Changing a nanobody against a HicA family toxin

The target was a type II toxin-antitoxin system HicA family toxin from Devosia.

Target sequence: MLSDSREIVRRLEADGFALVSTRGSHHKYRHSGTGRVVILPHPRRDIPIGTVRSIYRQAGWSTDDSH

Starting nanobody, numbered sequentially along the chain: QVQLQESGGGLVQPGGSLRLSCAASGLISDDNTMSWYRQAPGKERELVATTYWDDFPPQYADSVKGRFTISRDNAKNTVSLQMNSLKPEDTAVYYCNLLDYLEDDIEDYWGQGTQVTVSS

All structures and binding outcomes described here were computed, and none was measured.

Round 1. Gln59 to Tyr changed a residue in the binder's CDR2 that only grazed target Gly35, Arg36 and Val37. In the model, this appeared to improve binding, and the design became the baseline. The tyrosine rested against Gly35 and Arg36, probably because a flat ring covers this stretch of strand better than a flexible amide side chain. Elsewhere, binder Tyr52 lost contact with target Ile39, and binder Asp104 lost its salt bridge to target Arg44.

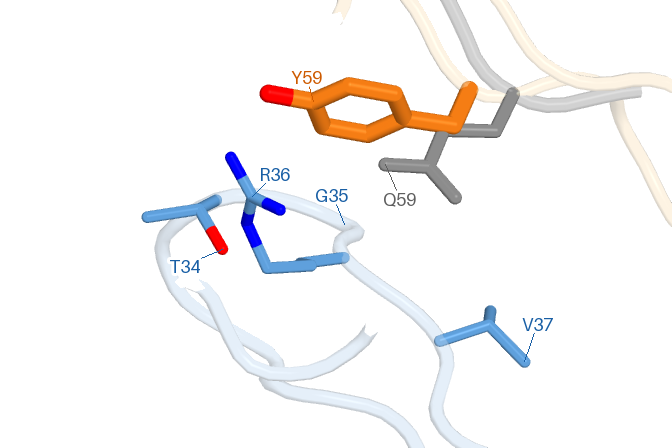
Gln59 to Tyr, with the old side chain in gray, the new one in orange, and target Thr34, Gly35, Arg36 and Val37 in blue. Only one of the repeated predictions is pictured each time, with dashes for its possible hydrogen bonds; the text follows the consensus of the predictions, so the two can differ.

Round 2. Asp31 to Phe in CDR1 came with Tyr101 to Phe in CDR3. The aspartate had formed a salt bridge with target Arg23, while the tyrosine lay against target His26 and Ile39 and hydrogen bonded to Gln58. The predicted effect on binding was an increase, and both changes were kept. Phe31 touched Arg23 and His26, and Phe101 stayed on His26 and Ile39. Nonpolar packing around His26 may have outweighed the lost polar bonds, though neither change was tested alone.

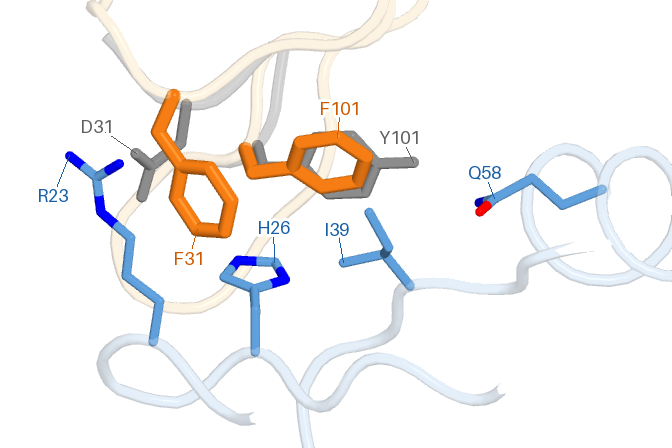
Asp31 to Phe and Tyr101 to Phe, with target Arg23, His26, Ile39 and Gln58.

Round 3. Tyr52 to Phe removed the hydroxyl from a CDR2 ring that sat against target Val37. As a result, predicted affinity rose, and the change joined the baseline. Phe52 touched the same valine, so the contacts did not explain the gain. A ring without a polar group may be easier to bury there.

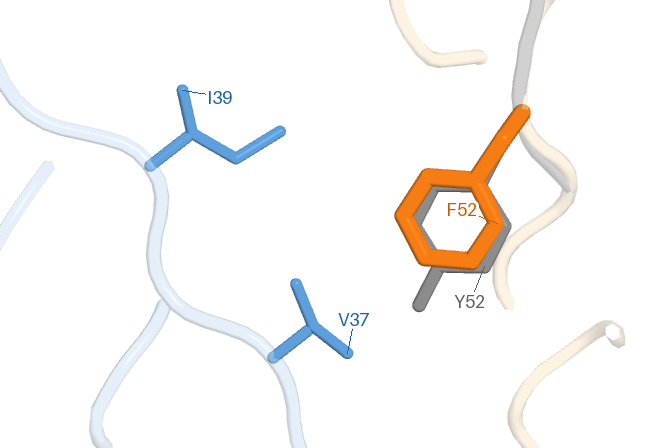
Tyr52 to Phe, with target Val37 and Ile39.

Round 4. Trp53 to Leu in CDR2 was paired with Leu102 to Arg in CDR3. The tryptophan had brushed target Arg23, and the leucine had a backbone hydrogen bond with target His26. The pair appeared to strengthen modelled binding and was carried forward. Leu53 made no lasting contact, and Arg102 kept the backbone bond. Binder Phe31 now reached target Ile39, while binder Asp30 and Ile106 gained backbone hydrogen bonds with target Arg23 and Thr51, respectively. The benefit may have come indirectly, from the loops settling differently.

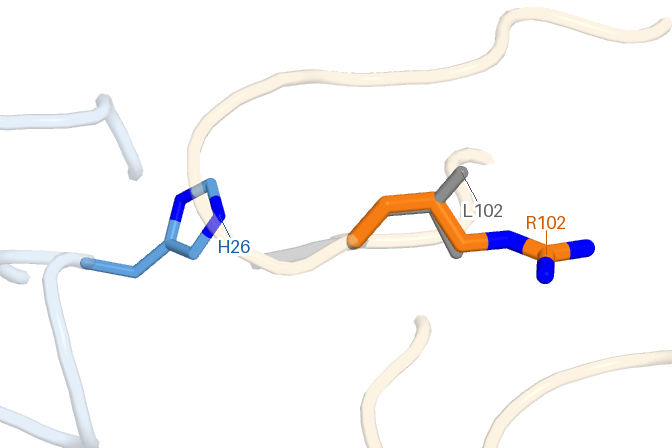
Leu102 to Arg, with target His26.

Round 5. Tyr59 to His put a smaller ring where the tyrosine met target Gly35 and Arg36. The computed effect on binding was negligible, and the baseline stood. Histidine kept both contacts and hydrogen bonded to the Gly35 backbone, suggesting that another flat ring could do the same job.

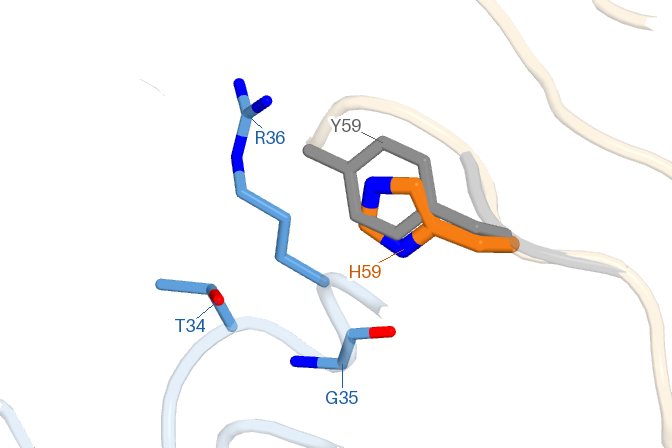
Tyr59 to His, with target Thr34, Gly35 and Arg36.

Round 6. Asp105 to Ser altered a CDR3 residue that had a hydrogen bond with target Thr51 and a backbone one with His26. Predicted affinity roughly held after the change, which was not adopted. Serine made only faint contact with those residues, so the aspartate's bonds probably contributed little overall.

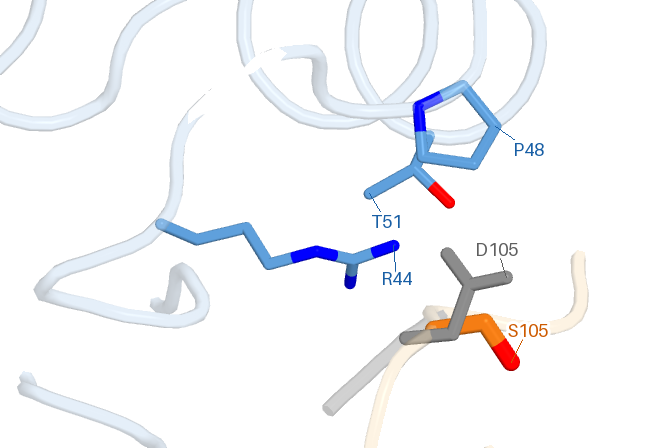
Asp105 to Ser, with target Arg44, Pro48 and Thr51.

Round 7. Phe101 to Met and Arg102 to Tyr replaced the ring lying on target His26 and Ile39 and its neighbor, which had a backbone bond with His26. Together they appeared to impair modelled binding and were dropped. Met101 kept the ring's partners, Tyr102 only skimmed His26, and binder Glu103 took up a backbone bond with that histidine. A flexible chain may have fitted less snugly than a ring, but either change could have been responsible.

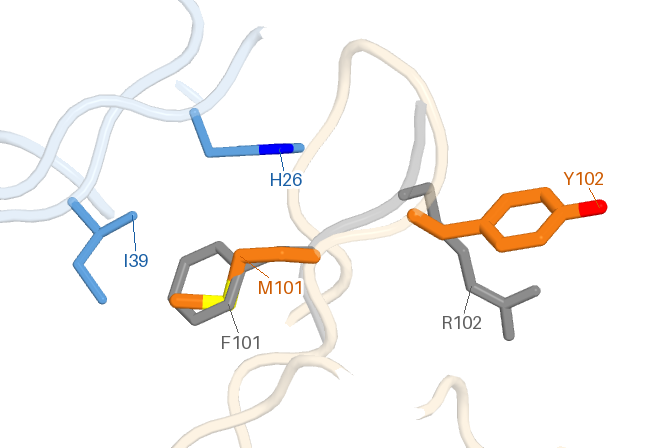
Phe101 to Met and Arg102 to Tyr, with target His26 and Ile39.

Round 8. Phe31 to Ala was combined with Ile106 to Tyr in CDR3. The phenylalanine had spanned target Arg23, His26 and Ile39, and the isoleucine had nestled against target Pro41 and Thr51. The prediction was a large decrease in binding, so neither was kept. Ala31 reached only Arg23. Tyr106 hydrogen bonded to target Ser54 and Gln58 but gave up Pro41 and the backbone bond with Thr51. The new polar bonds apparently could not make up for lost packing at the two sites.

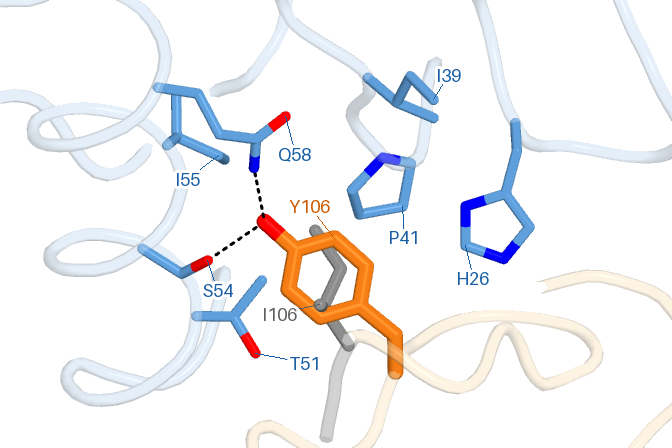
Ile106 to Tyr, with target Pro41, Thr51, Ser54 and Gln58.

Round 9. Asp30 to Tyr in CDR1 accompanied Tyr59 to Gln. The aspartate had held target Arg23 through a salt bridge and a backbone bond, and Tyr59 had covered target Gly35 and Arg36. As a result of the pair, predicted affinity fell sharply, and the baseline stayed. Tyr30 leaned on Arg23 without either bond, and Gln59 again made only glancing contact. Undoing round 1 probably explained some of the loss.

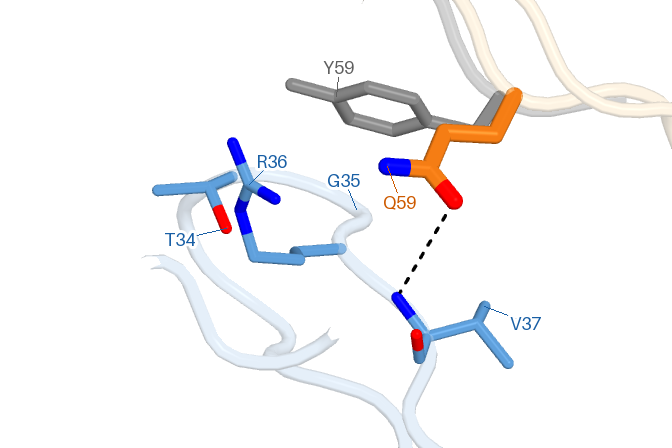
Tyr59 to Gln, with target Gly35, Arg36 and Val37.

Round 10. Asp30 to Ser and Tyr59 to Phe revisited the same positions, one bonded to target Arg23 and the other lying on Gly35 and Arg36. They appeared to leave modelled binding about the same and were not retained. Ser30 hydrogen bonded to Arg23 and kept the backbone bond, while Phe59 preserved the ring's contacts. Neither the charge at 30 nor the hydroxyl at 59 seemed essential.

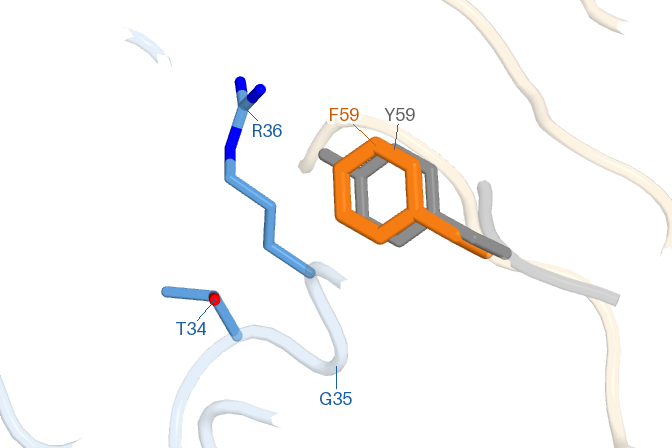
Tyr59 to Phe, with target Thr34, Gly35 and Arg36.

Round 11. Phe52 to Thr and Asp105 to Ser replaced the ring on target Val37 and the acid bonded to target His26 and Thr51. The computed effect was a decrease in binding, and the pair was set aside. Thr52 traded Val37 for a hydrogen bond to target Lys28, Ser105 hardly met His26, and binder Phe56 slipped off Lys28 and Val37. Since Ser105 alone had made little difference, losing the ring was the likelier cause.

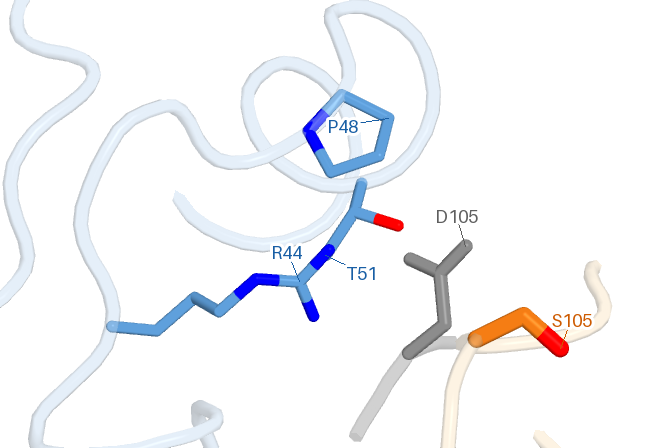
Asp105 to Ser, with target Arg44, Pro48 and Thr51.

Round 12. Phe31 to Ile exchanged the ring across target Arg23, His26 and Ile39 for a branched chain. Predicted affinity dropped as a result, so Phe31 stayed. Isoleucine touched only Arg23, and neighboring binder Asp30 lost its bonds to that arginine. Being hydrophobic seemed insufficient here without the reach of the ring.

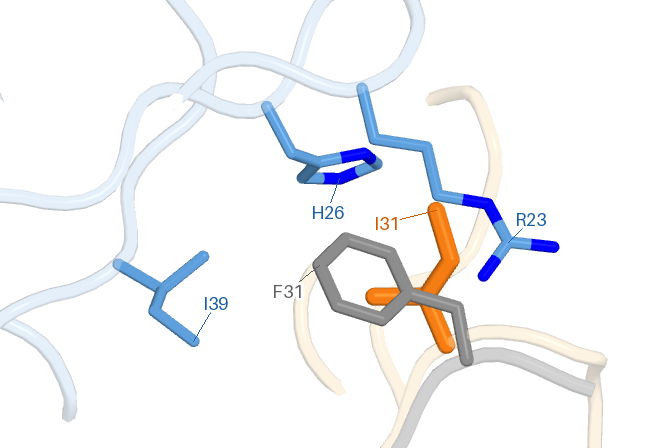
Phe31 to Ile, with target Arg23, His26 and Ile39.

Round 13. Asp30 to Glu lengthened the acid paired with target Arg23, and Ile106 to Trp enlarged the residue on target Pro41 and Thr51. In the model, the changes appeared to weaken binding greatly, and they were discarded. Glu30 had no stable partner. Trp106 added contacts with target Ile39 and Leu40, but binder Phe31 lost Ile39, and binder Arg102 and Glu103 lost backbone bonds with target His26 and Ser25. The bulky indole may have displaced its neighbors, although releasing Arg23 could also have mattered.

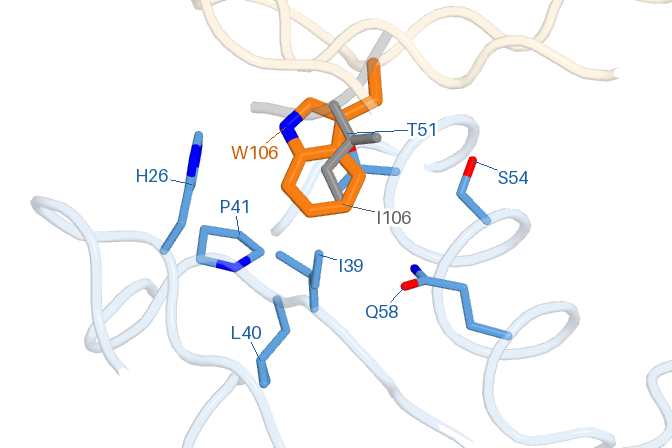
Ile106 to Trp, with target Ile39, Leu40, Pro41 and Thr51.

Round 14. Tyr59 to Thr was made with Asp108 to Tyr in CDR3. Tyr59 had rested on target Gly35 and Arg36, and the aspartate had formed a salt bridge with target Arg57. The prediction for binding was a decrease, leaving the baseline in place. Thr59 scarcely reached the target, Tyr108 met target Gly50 instead of Arg57, and binder Tyr37 lost its hydrogen bond to Arg57. Both sites plausibly contributed.

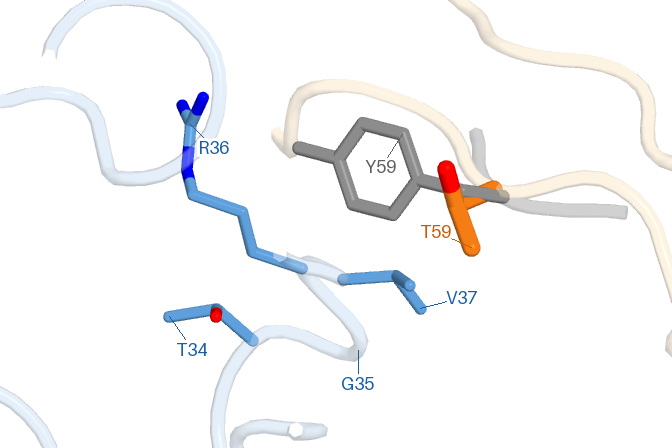
Tyr59 to Thr, with target Gly35, Arg36 and Val37.

Round 15. Tyr59 to Thr was next made alone, again replacing the ring on target Gly35 and Arg36. Computed affinity declined as a result, and tyrosine was retained. Threonine touched only Gly35, and binder Phe56 lost target Val20. A short, branched side chain probably could not cover the surface that the rings had.

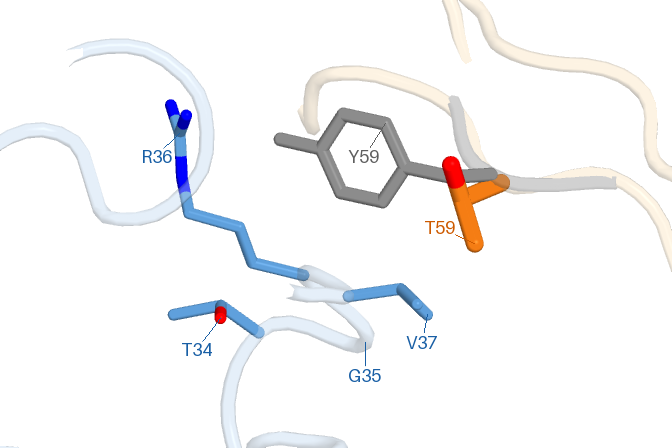
Tyr59 to Thr, with target Thr34, Gly35, Arg36 and Val37.

Round 16. Phe31 to Thr and Phe101 to Asn replaced both rings on target His26 and Ile39, the first of which also touched Arg23. Modelled binding appeared to suffer severely, and the pair was rejected. Thr31 kept only Arg23, and Asn101 only His26. These small polar residues likely left hydrophobic Ile39 poorly covered.

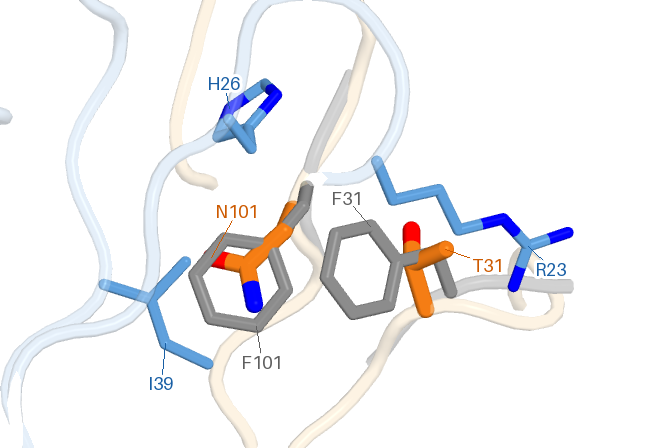
Phe31 to Thr and Phe101 to Asn, with target Arg23, His26 and Ile39.

Round 17. Glu103 to Leu and Ile106 to Gln both lay in CDR3. The glutamate had a backbone bond with target Ser25, and the isoleucine sat on target Pro41 and Thr51. The predicted effect was reduced binding, so neither went forward. Leu103 preserved its backbone bond, whereas Gln106 hydrogen bonded to target Ser54 but lost Pro41 and the backbone bond with Thr51. This pointed to position 106 without isolating it.

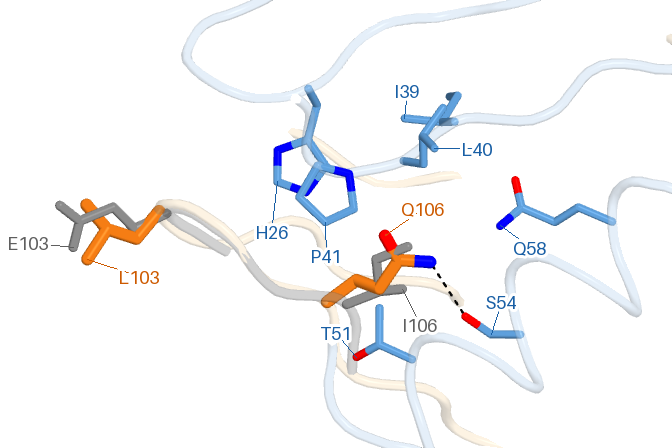
Glu103 to Leu and Ile106 to Gln, with target His26, Pro41, Thr51 and Ser54.

Round 18. Phe101 to Asn, this time alone, replaced the CDR3 ring on target His26 and Ile39. As a result, predicted affinity fell steeply, and the baseline was unchanged. Asparagine kept His26 but lost Ile39, suggesting that nonpolar cover from this position mattered even with binder Phe31 present.

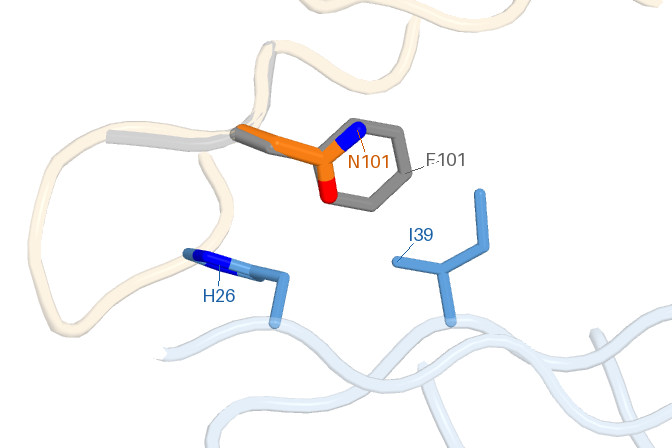
Phe101 to Asn, with target His26 and Ile39.

Round 19. Phe56 to Asn in CDR2 came with Phe101 to Leu. Phe56 had lain across target Val20, Lys28, Arg30 and Val37, and Phe101 across target His26 and Ile39. The pair appeared to impair modelled binding greatly and was not kept. Asn56 only brushed Lys28, Arg30 and Val37. Leu101 retained its partners, but binder Phe31 and Ile106 lost target Ile39 and Pro41, respectively. Losing the broad Phe56 contact was a likely cause, though leucine may have shared the blame.

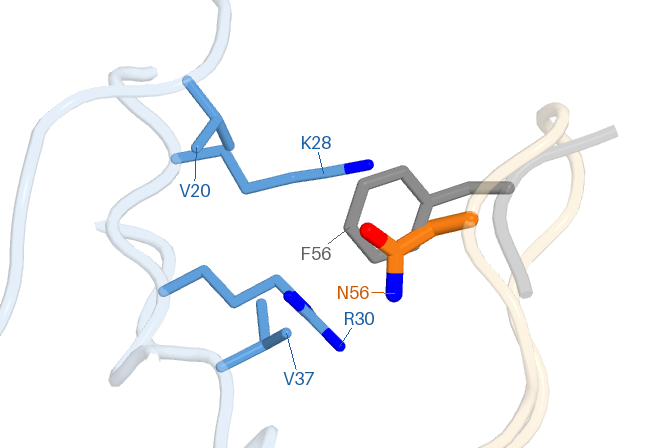
Phe56 to Asn, with target Val20, Lys28, Arg30 and Val37.

The best design was the baseline set in round 4, carrying Asp31 to Phe, Tyr52 to Phe, Trp53 to Leu, Gln59 to Tyr, Tyr101 to Phe and Leu102 to Arg. It was predicted to bind far better than the start, with a confidently modelled interface.

Final sequence: QVQLQESGGGLVQPGGSLRLSCAASGLISDFNTMSWYRQAPGKERELVATTFLDDFPPYYADSVKGRFTISRDNAKNTVSLQMNSLKPEDTAVYYCNLLDFREDDIEDYWGQGTQVTVSS

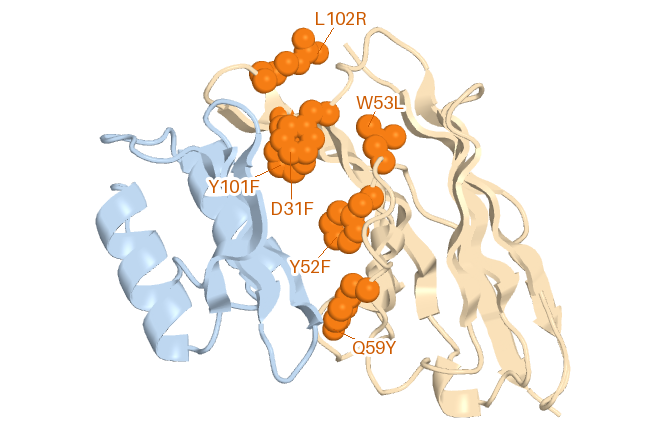
The final complex, with the target in pale blue, the binder in pale orange, and side chains that differ from the start as orange spheres.

Against this target, the predictions favored aromatic rings laid over its strands. Phenylalanines at binder positions 31 and 101 shared target His26 and Ile39, and position 59 accepted Tyr, Phe or His against target Gly35 and Arg36. Beside target Val37, Phe did better than Tyr at 52. Paired changes suggested, less firmly, keeping Phe56 on the strands, Ile106 on target Pro41 and Thr51, Asp108 on target Arg57, and a short hydrogen bonding residue such as Asp or Ser at 30. Position 105 tolerated Ser.

The predictions disfavored giving up the rings at 31, 59 and 101, even for hydrophobic Ile at 31. Designs with a bulky or polar residue at 106 also fared poorly, and their new hydrogen bonds did not appear to repay the contacts they lost.